The surface that the binder covers is one face of a β-sheet together with the loops at its edge: a mostly greasy patch, ringed by polar backbone and a few charged side chains. It belongs to a dextranase from Bacillales, and the chain shown may be only one domain of that enzyme. The binder is a nanobody. Every structure and every outcome on this page was computed; no experiment stands behind any of them. Residues are numbered sequentially along each chain.

Target sequence: MFSKQISVKFEAWVRMKNTTPTTARAEIQNYGGSAIYANISNNGVWKYISVSDIMVTNGQIDVGFYVDSPGGTTLHIDDARVTKQ

Starting nanobody: EVQLVESGGGLVQAGGFLRLSCELRGSTFSSYAMAWFRQAPGKEREFVAGMNSFGIKIEFVKGRFTISRDNAKSTVYLQMSSLKPEDTAIYFCARSRDVYNLDDPDYYRYWGRGTQVTVSS

Modelled complex:
């Protein structure tokens, strides 16, 4: 398709086992707007996250995960997807 | 004086639905991020959904809770469906300028008093 504005949704299930302290987040960038962050809580259970109504203006979107911890952190990601709305 | 006024809570049977409303008074509305948090008895306050000033939504309850806003009414909503007893909590509305970390309660300076949602089995 042409480089039109499209609305997209990112969603995933995430689970993090923490070592304290730990920073973890999903990062959504390079879609034509400001970076979007969704924090991943340190709880040892699967949690759903969804970021929607992301207006992509430049034909691309980068989704990634950032983890900063002293070590021993495990982050599991399941059913990650970016879909057109 | 900035005030956040929640409404729409109550007692509902499992499988039911509710729409919570939160009106921001005493301030402009459209440039701020708005969020819903909840706190069940004996648990920490947790993020439910948030929406920044650009219209980006972050939602943590898959398929059942949807955030929306009406800038003309200075109001943010939480549409709750397929309600379960585990959704029982006090639901709080909050406001922040921060377009990052929508799900971190430490980034919210203004909070409503909360509205009780009780889901019976």

In the starting model, three neighbouring parts of the nanobody met the target. In CDR2, I56 sat against target I36 and I54, I58 against A38 and V51, and K57 formed a salt bridge with D53. The backbones of K57 and E59 hydrogen-bonded with those of target S52 and S50. In the framework, K62 paired with E11 and lay against W13 and Y48, F60 rested on I49, and E46 paired with K47. In CDR3, the D103 side chain hydrogen-bonded to N39.

The first design carried F54N + Y100G. It was predicted to bind far more tightly than the start, and became the best design so far. F54, in CDR2, had no lasting contact with the target, and neither did N54. In CDR3, Y100 had only grazed target A35 and Y37, whereas the backbone of G100 hydrogen-bonded with that of Y37, and the neighbouring N101 now lay against Y37. Glycine has no side chain, which may have let the loop's backbone come closer. The two substitutions were not separated, so neither can claim the gain.

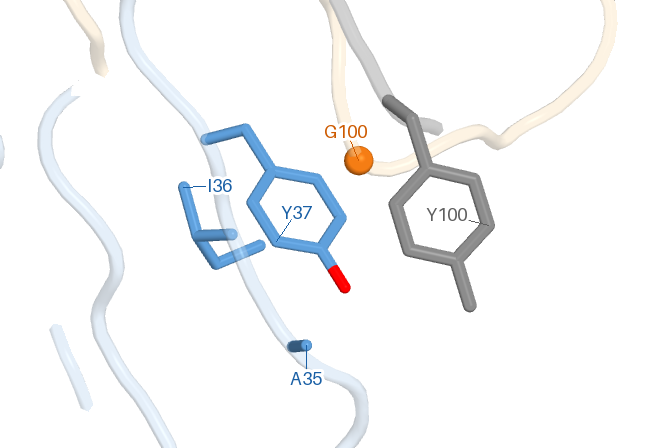
Y100G in CDR3, with the old side chain in gray, the new residue in orange and target residues A35, I36 and Y37 in blue. Dashes in these pictures mark polar contacts in a single prediction; some don't hold up in repeat predictions, and the text doesn't count them.

Next came L102I + D103L, also in CDR3. Predicted affinity was far lower, and the substitutions were dropped. In the best design so far, L102 touched Y37 only lightly, while D103 lay against A38 and N39 and made two hydrogen bonds to N39, one of them to its backbone. The model gave no reliable placement for the new side chains. Leucine cannot make side-chain hydrogen bonds, which probably hurt at position 103.

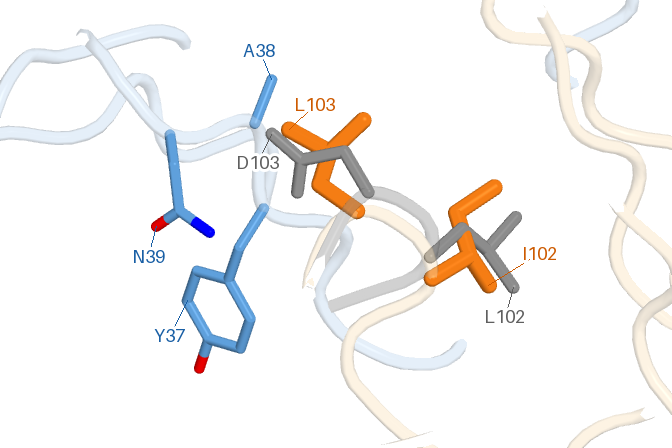
L102I and D103L laid onto the earlier design's pose, near target residues Y37, A38 and N39.

L102Y + D104E followed. This design was predicted to bind more weakly, though the drop was not among the large ones, and it was not kept. Both positions touched the target only slightly before and after, at Y37 and N39 respectively. The visible changes were in their neighbours: G100 lost its backbone bond with Y37, N101 left Y37 and hydrogen-bonded to N39 instead, and D103 no longer rested on A38. The bulkier side chains may have shifted the loop.

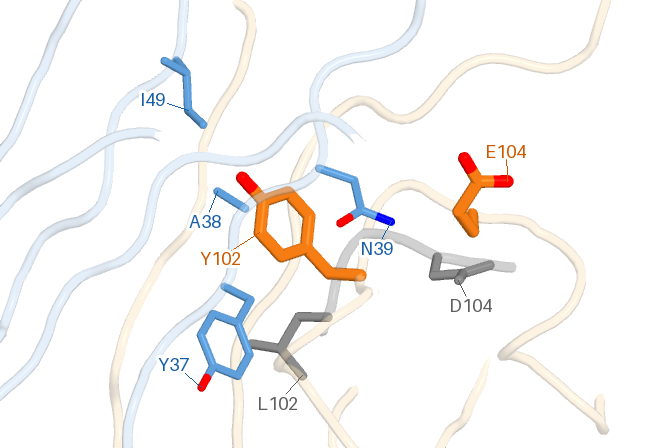
L102Y and D104E in CDR3, near target residues Y37, A38, N39 and I49.

K57N + G100M joined a CDR2 substitution to one in CDR3. The result was a far lower predicted affinity, so K57 and G100 stayed. K57 had held a salt bridge with target D53 as well as a backbone bond with S52, and G100 had its backbone bond with Y37. No dependable pose came out for either replacement. Asparagine carries no charge, so it could not have kept the salt bridge; how much M100 added to the loss is unknown.

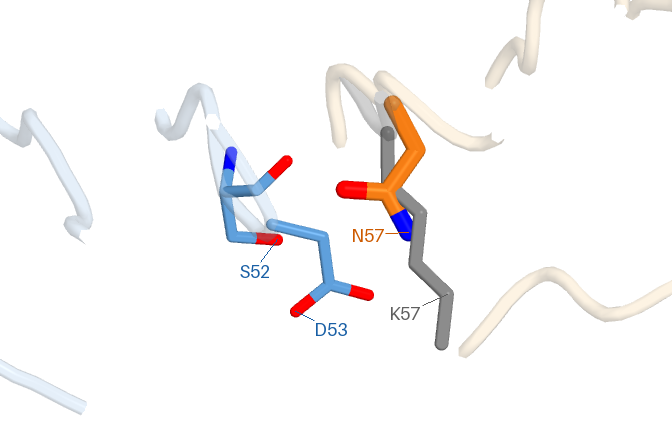
K57N laid onto the earlier design's pose, near target residues S52 and D53.

In the next design, I58Y + D103N, the predicted binding was again far weaker, and the best design so far was unchanged. I58 had rested on target V51, and D103 had its contacts with A38 and N39. Neither new residue was placed with confidence. Asparagine is close to aspartate in size and can still hydrogen-bond, so the contacts alone do not explain the size of the drop, nor show which substitution caused it.

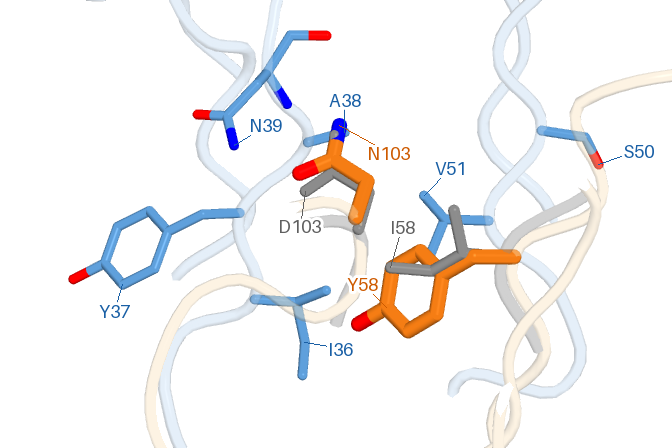
I58Y and D103N laid onto the earlier design's pose, near target residues I36, Y37, A38, N39, S50 and V51.

N101V + D103R changed two CDR3 residues that both met the target. It was predicted to bind far more weakly and was set aside. N101 had lain against Y37, and D103 had been bonded to N39. Where V101 and R103 would sit remained uncertain in the model. Arginine is much larger than aspartate and has the opposite charge, a likely problem at a site that had suited a small acid.

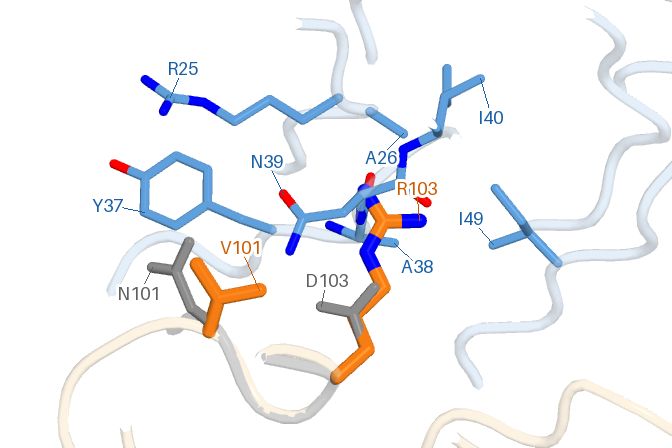
N101V and D103R laid onto the earlier design's pose, near target residues R25, A26, Y37, A38, N39, I40 and I49.

With G55I + K57H, both in CDR2, predicted affinity fell a long way, and neither substitution was carried forward. G55 had only brushed target S52 and D53, and K57 was the partner of D53. The model could not place the new pair reliably. Histidine is usually less positively charged than lysine, so it was probably a poorer match for D53. Whether the bulk of I55 also did harm cannot be told from this design.

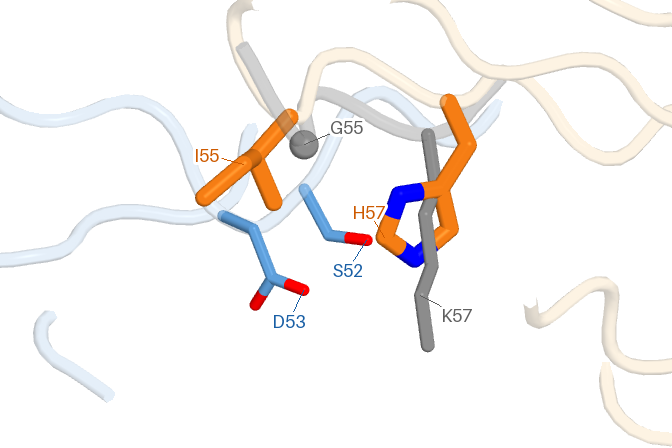
G55I and K57H laid onto the earlier design's pose, near target residues S52 and D53.

The design with S31G + I58L + R109G was predicted to bind more tightly, and became the best design so far. Positions 31, in CDR1, and 109, in CDR3, had no lasting contact with the target before or after. At position 58 the contact moved: I58 had rested on V51, while L58 rested on A38. The G100 backbone bond with Y37 was absent from this model, so the contacts do not plainly account for the gain. It belongs to the three substitutions together.

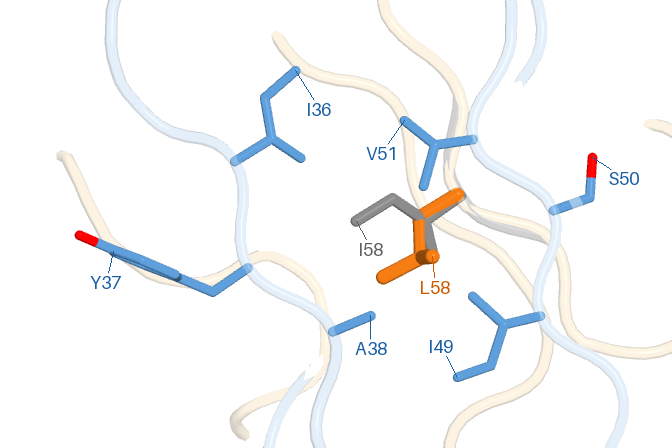
I58L in CDR2, near target residues I36, Y37, A38, I49, S50 and V51.

K57S + L58I was made on that new background. It was predicted to bind far more weakly, so K57 and L58 remained. Here the pose was readable. S57 kept the backbone bond with target S52 but lost the salt bridge with D53, I58 went back to V51, and the backbone of E59 gained a further hydrogen bond to S50. Serine has no charge to offer D53, and that loss is the likeliest reason, though L58I was changed at the same time.

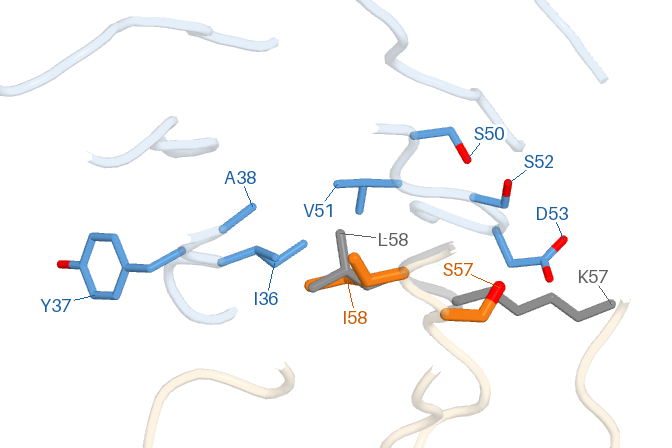
K57S and L58I in CDR2, near target residues I36, Y37, A38, S50, V51, S52 and D53.

The design I56L + N101A + D103K had a far lower predicted affinity, and the best design so far stood. I56 had sat against I36 and I54, N101 against Y37, and D103 on A38 and N39. None of the three replacements had a trustworthy position. Lysine reverses the charge of D103, which may have contributed, but three contact residues changed at once and the blame cannot be divided.

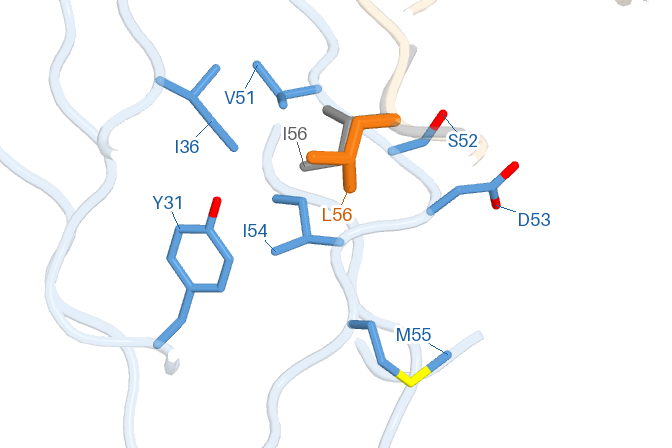
I56L laid onto the earlier design's pose, near target residues Y31, I36, V51, S52, D53, I54 and M55.

I56L also appeared in the next design, this time as I56L + E59M + N101L. It too was predicted to bind far more weakly, and nothing was retained. Besides the contacts of I56 and N101, this design altered E59, whose backbone paired with that of target S50. Any residue but proline could in principle make such a bond, so its loss is not an obvious explanation. With no reliable pose for the new residues, the cause stays open.

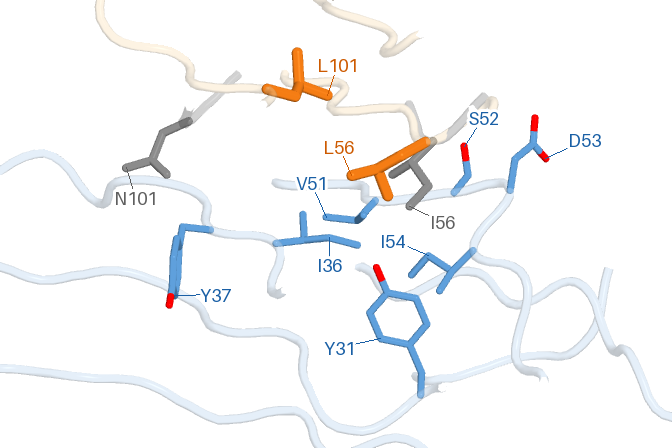
I56L and N101L laid onto the earlier design's pose, near target residues Y31, I36, Y37, V51, S52, D53 and I54.

L58R + N101Q put two polar side chains in place of the existing residues. Predicted binding was far weaker, and L58 and N101 were kept. L58 had rested on A38 and N101 on Y37; the replacements had no confident placement. Arginine is long and charged, a poor match for the greasy surface around A38, and this may be part of the reason.

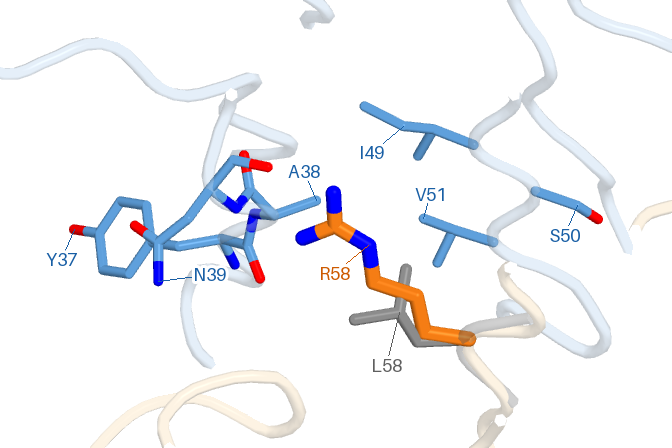
L58R laid onto the earlier design's pose, near target residues Y37, A38, N39, I49, S50 and V51.

R97P + N101H, both in CDR3, came next. This design was predicted to bind more tightly and became the best design so far. Position 97 had no lasting contact with the target either way. H101 lay against Y37, as N101 had, and its aromatic ring may suit the tyrosine better. The backbone bond between G100 and Y37 was present again, and I56 now also reached Y31. What R97P contributed is unknown.

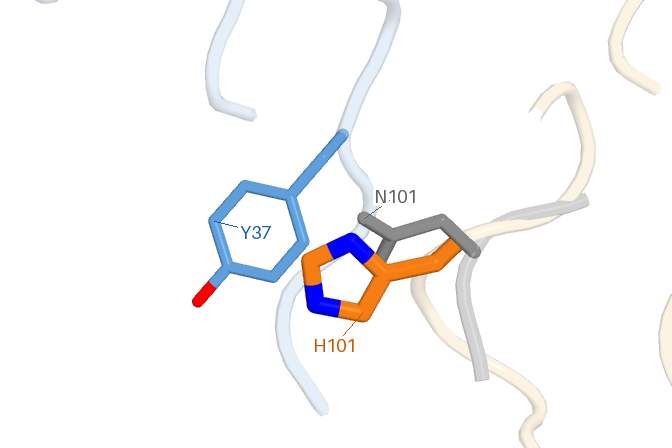
N101H in CDR3, near target residue Y37.

N52F + G100W added two large aromatic side chains. It was predicted to bind far more weakly, and was not adopted. F52 lay against I36, which N52 had only grazed, and W100 lay against Y37. In exchange, the G100 backbone bond with Y37 disappeared, I56 left Y31, and F60 left K47, which formed a salt bridge with E46. The added bulk may have disturbed the fit around it.

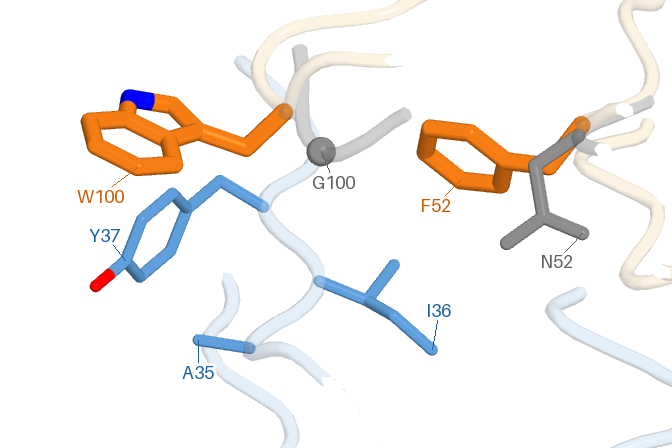
N52F and G100W, near target residues A35, I36 and Y37.

G55N + I56G + E59M changed three positions in CDR2. Predicted affinity was far lower, and the best design so far held. G55 had only skimmed S52 and D53, I56 had sat among Y31, I36 and I54, and E59 had its backbone bond with S50. The model settled on no clear pose for the new residues. Glycine has no side chain to fill the greasy site that I56 had occupied, which probably cost binding.

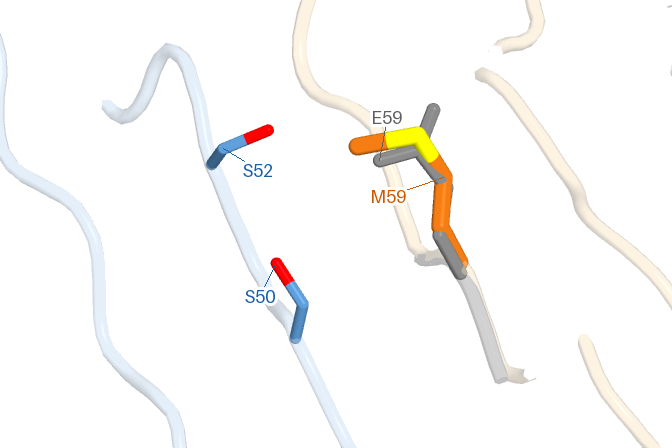
E59M laid onto the earlier design's pose, near target residues S50 and S52.

K57Y + L58A was predicted to bind far more weakly as well, and was left out. K57 had been paired with D53 and L58 had rested on A38, while their replacements could not be placed with confidence. Tyrosine lacks lysine's positive charge, and so could not have kept the salt bridge; the smaller A58 may also have mattered.

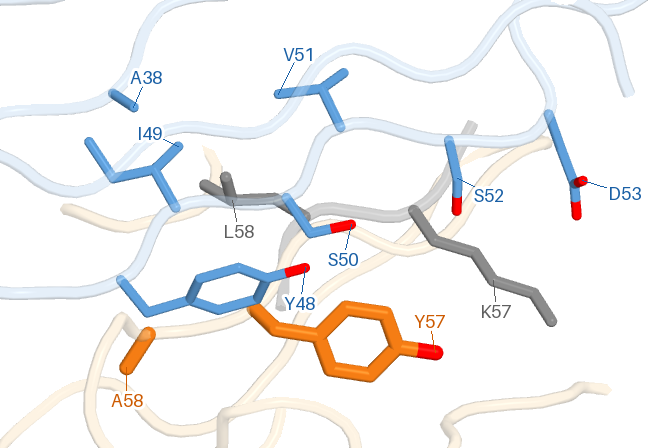
K57Y and L58A laid onto the earlier design's pose, near target residues A38, Y48, I49, S50, V51, S52 and D53.

The best design overall was therefore the one that introduced R97P + N101H, on top of F54N, Y100G, S31G, I58L and R109G. It was predicted to bind far more tightly than the start.

Final nanobody: EVQLVESGGGLVQAGGFLRLSCELRGSTFSGYAMAWFRQAPGKEREFVAGMNSNGIKLEFVKGRFTISRDNAKSTVYLQMSSLKPEDTAIYFCARSPDVGHLDDPDYYGYWGRGTQVTVSS

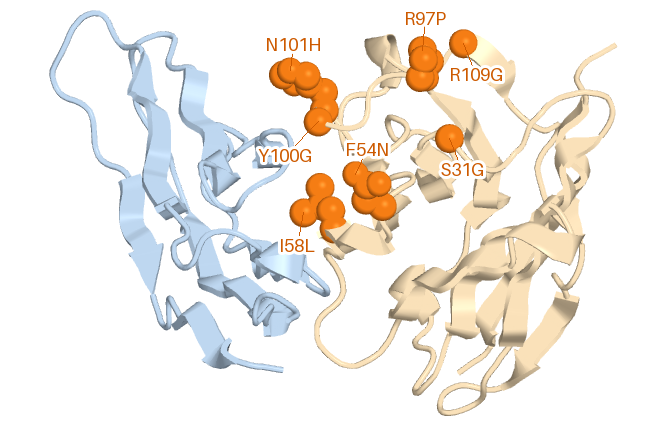
The whole final complex, with the target in pale blue, the nanobody in pale orange and the side chains that differ from the start as orange spheres.

For this target, the predictions favor a binder that holds the sheet with CDR2 and fits CDR3 closely around Y37 and N39. Position 57 wants a lysine to pair with D53: asparagine, histidine, serine and tyrosine all came with large losses, and serine did so even with the backbone bond to S52 intact. Position 56 wants isoleucine against Y31, I36 and I54, since leucine and glycine both fared badly. Position 58 wants a medium-sized greasy side chain, with leucine perhaps ahead of isoleucine; tyrosine, arginine and alanine all appeared in losing designs.

In CDR3, position 103 wants aspartate for N39, and no replacement, whether greasy, neutral or positive, was tolerated. Position 100 favors glycine over tyrosine, methionine or tryptophan, and position 101 seems to favor histidine against Y37. Bulk is best avoided at 100, and probably at 52 and 55 too. E59 is also worth keeping, though the contacts do not say why. K62 and F60 supply the framework's share of the interface, and were never varied.

These lessons keep a doubt, because every design changed at least two residues at once. The substitutions at 31, 54, 97 and 109 touched nothing lasting on the target, and their share in the gains remains unknown.